The target is a bacterial RES domain-containing protein.

Target sequence: MGEVWSRVSGSFYRAVNPAHQDAALRGSRLAGRYSKPNQRTLYLSSSPEGVDAAMIAHAQGRVDELVLLKFHVEAHNIVDLRDPAVLLVAGVNLAEAVAPWQDIVKNGGEPASWKVRRLEGLGATGLIDPSRKRPGRWHLTLFRWNSADAPRVALD

Starting minibinder sequence: SKKLKKKINKMLYASVGKMLKYLKSLIKNVDEGDIDDVEEDFYDIADWAYIIFENLTKNGANEEIIKQAKELTEKLIKEFEERIRKKREKQ

Nothing here has been tested in the lab: the structures and all changes in binding are computed predictions.

## Step 1: N55M

The first mutation is N55M, in the binder's second helix, and predicted affinity increases. The original asparagine rests against the target's P84 alone, while methionine keeps that contact and also reaches R82. A longer, flexible, nonpolar side chain probably makes better use of the proline ring and the surface beside it. This design becomes the reference, the best so far and the basis for further mutations.

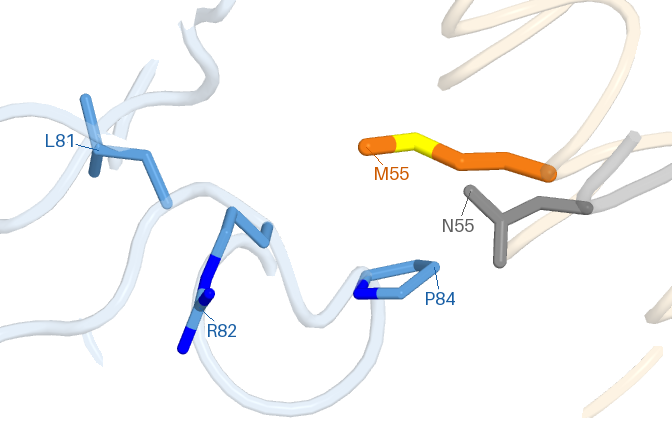
N55M near the target's L81, R82 and P84, with the old side chain in gray, the new one in orange and target residues in blue. Each close-up shows one of several predicted models, with close polar atoms joined by dashes; the text goes by what most predictions agree on, which may be fewer bonds.

## Step 2: K7D and D44N

With K7D in the first helix and D44N in the second, the design is expected to be a much weaker binder. It has no reliable pose, so only the old contacts offer clues. K7 lies against the target's L88, and D44 forms salt bridges with the target's R33 and R132. Removing the negative charge between those arginines is a plausible cause, though K7D may contribute. Both mutations are dropped.

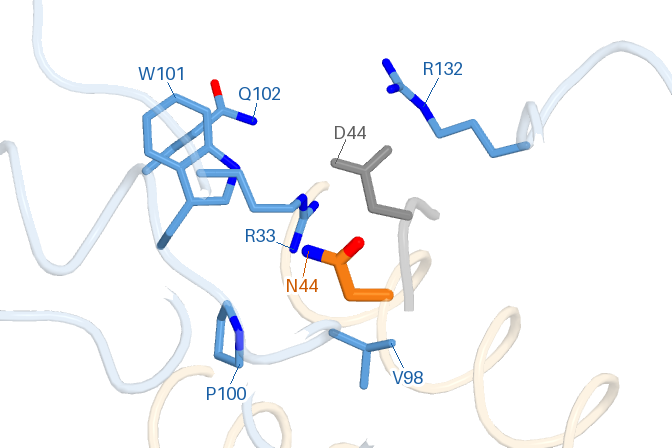
D44N, overlaid on the earlier design's pose, with target residues including R33, Q102 and R132.

## Step 3: S15N and D37F

Pairing S15N in the first helix with D37F in the second raises predicted affinity. Like serine, N15 touches the target's L94, but it adds a hydrogen bond to the backbone of A95. F37 gives up aspartate's salt bridge with the target's K106 and lays its ring against Q102, D103 and K106. Even polar residues have carbon-rich stretches for a ring to cover, and the swap removes a negative charge near D103. Either mutation could be responsible, and both enter the reference.

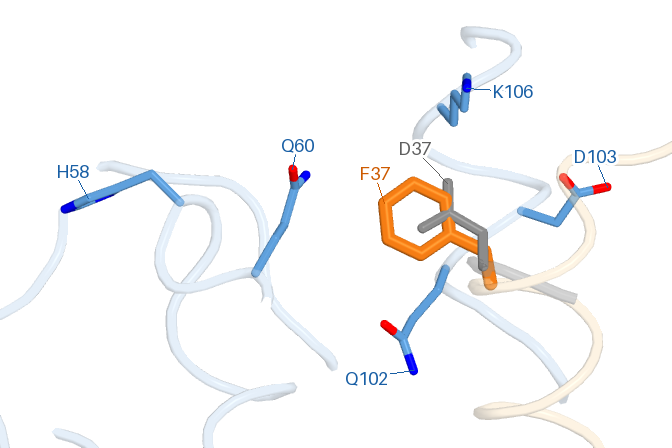
D37F with the target's H58, Q102, D103 and K106.

## Step 4: K7I and M55F

The binder next receives K7I and M55F, and it ranks lower. I7 sits against the target's L88, which lysine only grazes in the reference, and F55 meets the same R82 and P84 as methionine. These contacts do not explain the decline. A rigid ring may fit less comfortably than a flexible chain, but the effect of K7I cannot be separated out. The reference stays as it is.

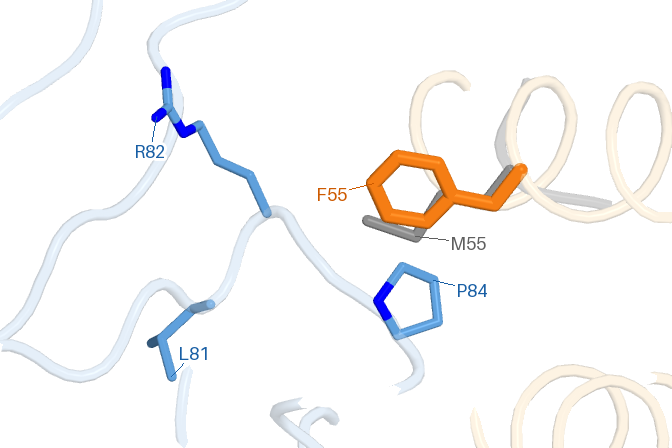
M55F beside the target's L81, R82 and P84.

## Step 5: M19S and M55N

M19S, in the first helix, is combined with M55N, and predicted affinity decreases. M19 covers the target's hydrophobic L94 and V98, whereas the short serine hardly reaches V98. N55 keeps the target's P84 but loses R82. Reversing step 1 probably accounts for some of the drop, and uncovering the hydrophobic patch may add to it. Neither mutation is kept.

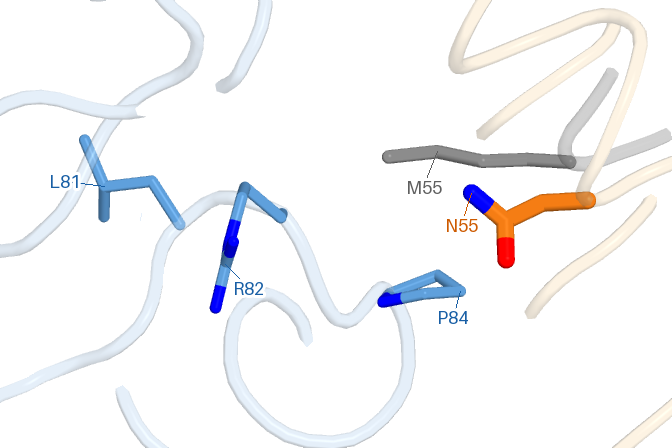
M55N alongside the target's L81, R82 and P84.

## Step 6: V38S and W48L

Two mutations in the second helix, V38S and W48L, leave predicted affinity about the same. S38 loses most of valine's contact with the target's D103. Leucine gives up tryptophan's contact with R132 but still meets the target's L94, V98 and P130. Unless the two effects cancel, this suggests that the patch can do without a large aromatic ring. The reference is unchanged.

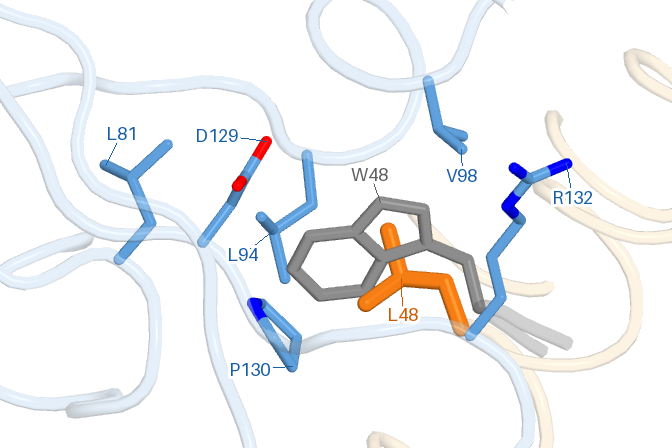
W48L among the target's L81, L94, V98, P130 and R132.

## Step 7: M19R and D41K

Introducing M19R and D41K makes the design rank far lower, and no dependable pose emerges. In the reference, M19 lies on the target's L94 and V98, an unwelcoming place for a charge. D41, in the second helix, hydrogen bonds to the backbone of the target's W101, Q102 and D103. A carboxylate accepts hydrogen bonds from backbone NH groups, which lysine's side chain cannot do. Either change could disrupt the interface, and both are discarded.

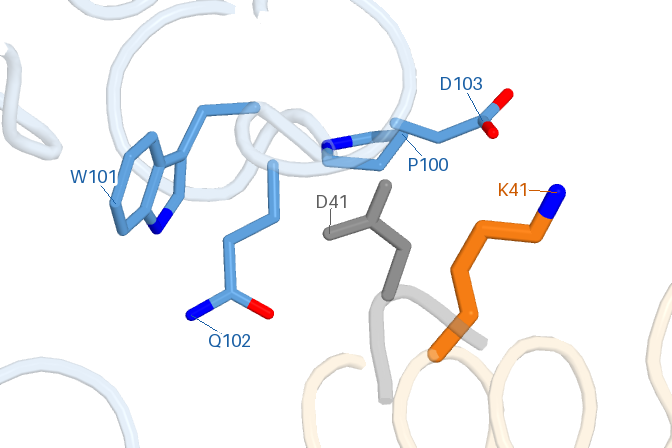
D41K at the target loop region spanning P100, W101, Q102 and D103.

## Step 8: D41V and I45K

D41V and I45K sit one turn apart on the second helix, and together they lower predicted affinity sharply. Valine makes none of aspartate's backbone hydrogen bonds and only brushes the target's P100. K45 still touches P100, as isoleucine does, but brings a charge to a nonpolar spot. The binder's L26 also loses P100, suggesting a looser hold on this whole loop. The pair is set aside.

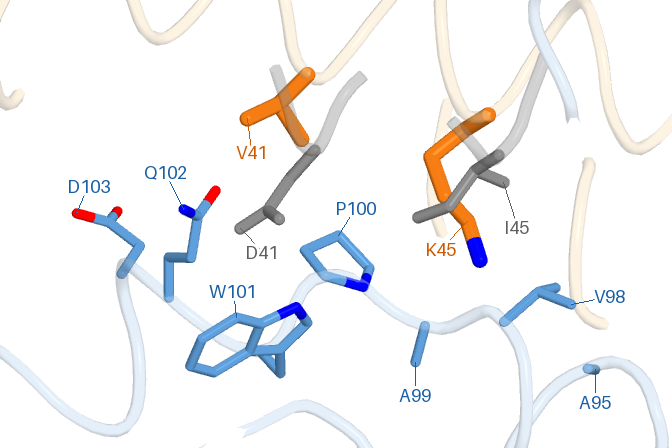
D41V and I45K with the target's V98, P100, W101, Q102 and D103.

## Step 9: L4F and M11E

With L4F and M11E in the first helix, the design is expected to be a weaker binder. F4 settles against the target's A85 and L88, where leucine has little contact. E11, however, retains only a faint touch on L88, while methionine covers the target's P84, L87 and L88. A carboxylate is a poor match for that greasy surface, so its cost may outweigh anything the ring adds. Neither mutation carries forward.

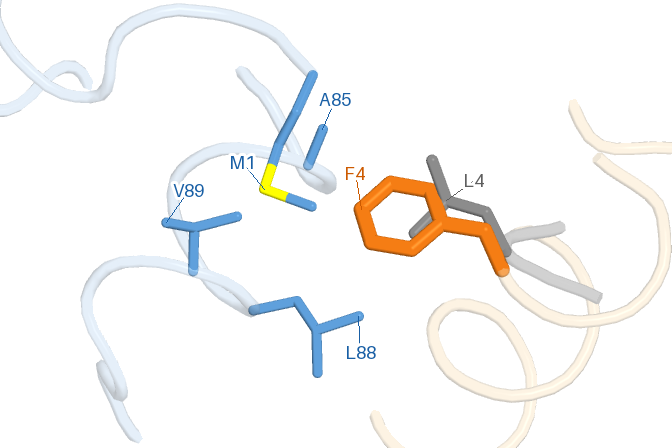
L4F near the target's A85, L88 and V89.

## Step 10: V38N and D41I

Predicted affinity falls steeply when V38N is paired with D41I. N38 has less contact with the target's D103 than valine does. I41 touches the target's P100 but cannot hydrogen bond to the backbone that follows it. Since a similar loss of contact at binder position 38 is tolerated in step 6, D41I is the likelier cause. The reference stands.

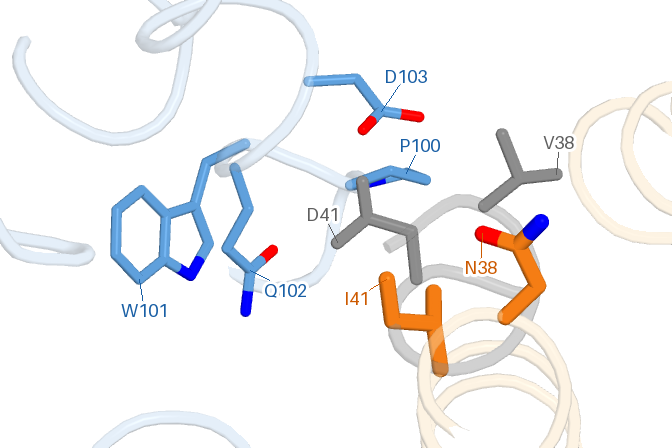
D41I and V38N facing the target's P100, W101, Q102 and D103.

## Step 11: L4F and D41H

L4F returns, this time with D41H, and the design ranks much lower. F4 spreads over the target's A85, L88 and V89. Histidine preserves aspartate's packing against the target's P100 and Q102, but not its backbone hydrogen bonds, and the binder's Y22 and L26 both lose P100. Polarity alone seems insufficient at position 41, where size and hydrogen-bond geometry probably matter too. Both mutations are left behind.

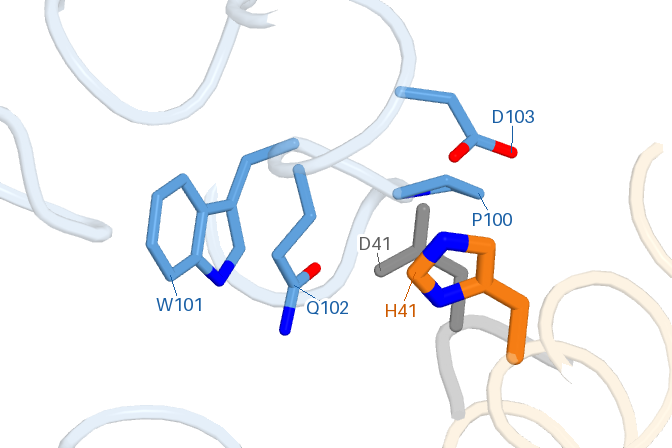
D41H next to the target's P100, W101, Q102 and D103.

## Step 12: K18Q and W48M

K18Q in the first helix and W48M in the second give a design that is expected to be a stronger binder. Q18 touches the target's A95 just as lysine does, and M48 keeps tryptophan's partners, the target's L94, V98, P130 and R132. The differences appear nearby: the binder's N15 now hydrogen bonds to the target's N93 and the backbone of L94, and M19 gains A95. A slimmer side chain at 48 may let the helices settle differently, though the credit cannot be divided. Both mutations join the reference.

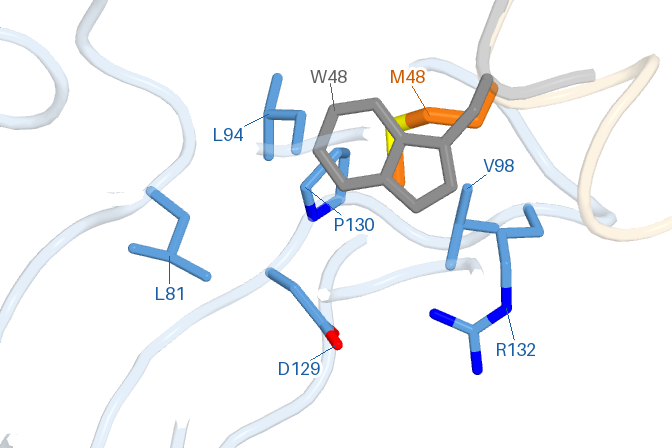
W48M with the target's L81, L94, V98, P130 and R132.

## Step 13: M11Y and D44E

The combination of M11Y and D44E brings a large decrease in predicted affinity. Y11 keeps the target's L87 and hydrogen bonds to the backbone of V92 and N93, but loses methionine's contact with L88. In the reference, D44 forms salt bridges with the target's R33, R132 and K133, whereas the longer glutamate keeps only the one with R33. Placement of the charge may therefore matter as well as its sign, although the bulky tyrosine could share the blame. Neither is retained.

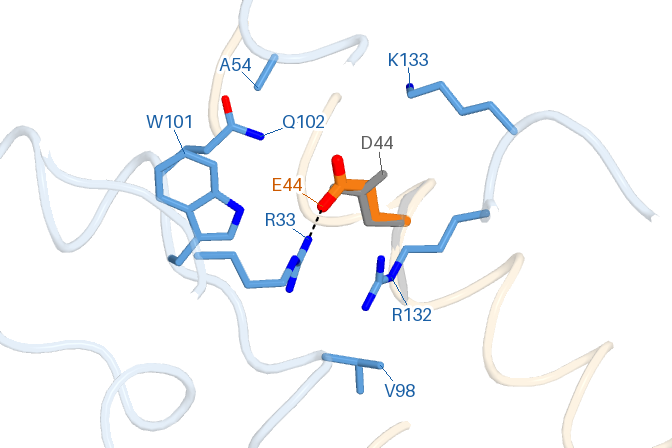
D44E among the target's R33, R132 and K133.

## Step 14: I45Y

On its own, I45Y ranks about level with the reference. Tyrosine keeps isoleucine's contacts with the target's V98 and P100, adds A99 and hydrogen bonds to the backbone of A95. Meanwhile, the binder's M19 loses L94 and V98, and Y22 loses its packing on A95. The larger ring seems to take over surface that its neighbors already cover, which could explain the lack of net gain. I45 stays.

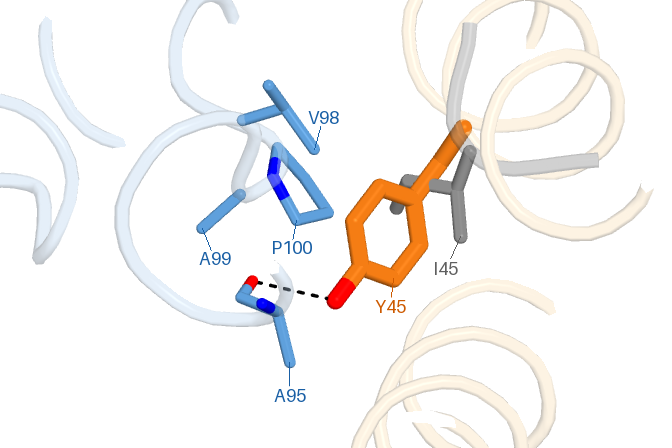
I45Y against the target's A95, V98, A99 and P100.

## Step 15: E40R and I45K

E40R and I45K put two positive charges on the second helix, and the design is expected to be a far weaker binder. E40 has a salt bridge with the target's K133, while arginine merely skims A53. K45 touches the target's V98 and hydrogen bonds to its backbone, but loses isoleucine's contact with P100. Reversing a charge near a basic patch and placing another on a hydrophobic one could both be costly. The reference keeps E40 and I45.

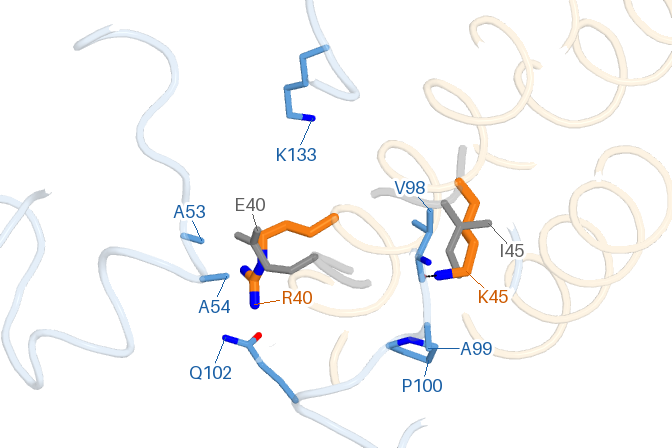
I45K and E40R with the target's A53, V98, P100 and K133.

## Step 16: D41M

The single mutation D41M lowers predicted affinity. Methionine touches the target's P100 and D103, but aspartate's hydrogen bonds to Q102 and the backbone of W101 and Q102 disappear. The binder's D34 and F37 also lose their contacts with K106. With no partner mutation involved, this is the most direct evidence that D41 matters, and it fits the idea that packing cannot replace those hydrogen bonds. The aspartate remains.

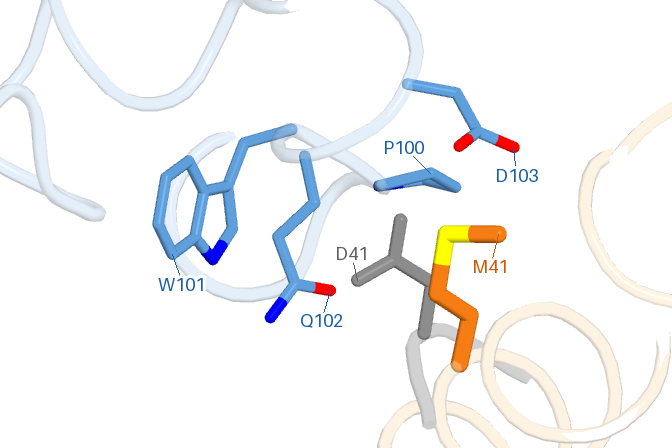
D41M beside the target's P100, W101, Q102 and D103.

## Step 17: D34N

D34N, in the loop between the binder's first two helices, leaves predicted affinity essentially unchanged. The salt bridge with the target's K106 goes, while the backbone hydrogen bond to D103 persists. That charge pair probably contributes little, as is common at the watery edge of an interface. The mutation is not adopted.

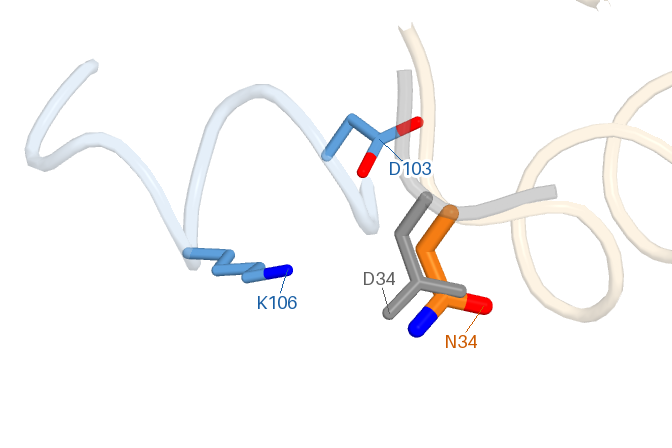
D34N near the target's D103 and K106.

## The overall design

The best design is the reference from step 12, carrying S15N, K18Q, D37F, W48M and N55M. It ranks far higher than the start, and its interface is predicted with confidence.

Final sequence: SKKLKKKINKMLYANVGQMLKYLKSLIKNVDEGDIDFVEEDFYDIADMAYIIFEMLTKNGANEEIIKQAKELTEKLIKEFEERIRKKREKQ

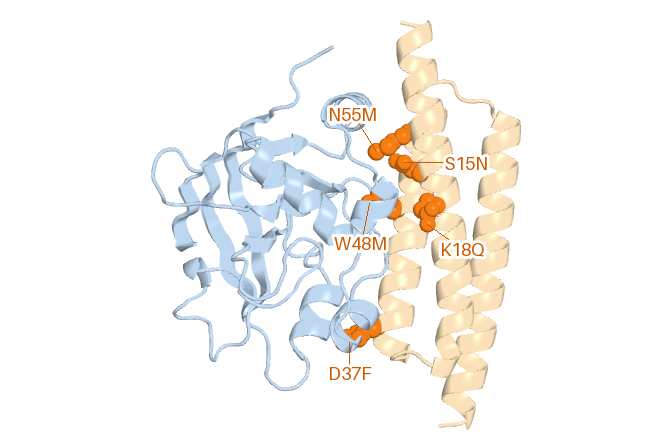
The whole final complex, with the target in pale blue, the binder in pale orange and side chains that differ from the start as orange spheres.

## What this target wants

The predictions favor two short acidic side chains on the binder's second helix. D41 hydrogen bonds to the target's backbone around W101 and Q102, and every design that replaces it ranks lower. D44 sits among the target's R33, R132 and K133, supported by E40, although the evidence for these two comes only from paired mutations.

Around them, the predictions favor nonpolar cover: binder M11 on the target's L87 and L88, M19 and M48 on L94 and V98, I45 on V98 and P100, and M55 by R82 and P84. Flexible methionine suits several of these sites, with the clearest support at 55. The higher-ranking designs also bring in N15, which hydrogen bonds near the target's N93, the neutral Q18 on A95, and F37 against Q102, D103 and K106, though none is tested alone.

The changes to avoid, by these predictions, are replacing D41, neutralizing or lengthening D44, reversing the charge of E40, and putting charges at binder positions 11, 19 or 45. The charge on D34 appears dispensable, and extra bulk offers no predicted gain where neighboring side chains already cover the target.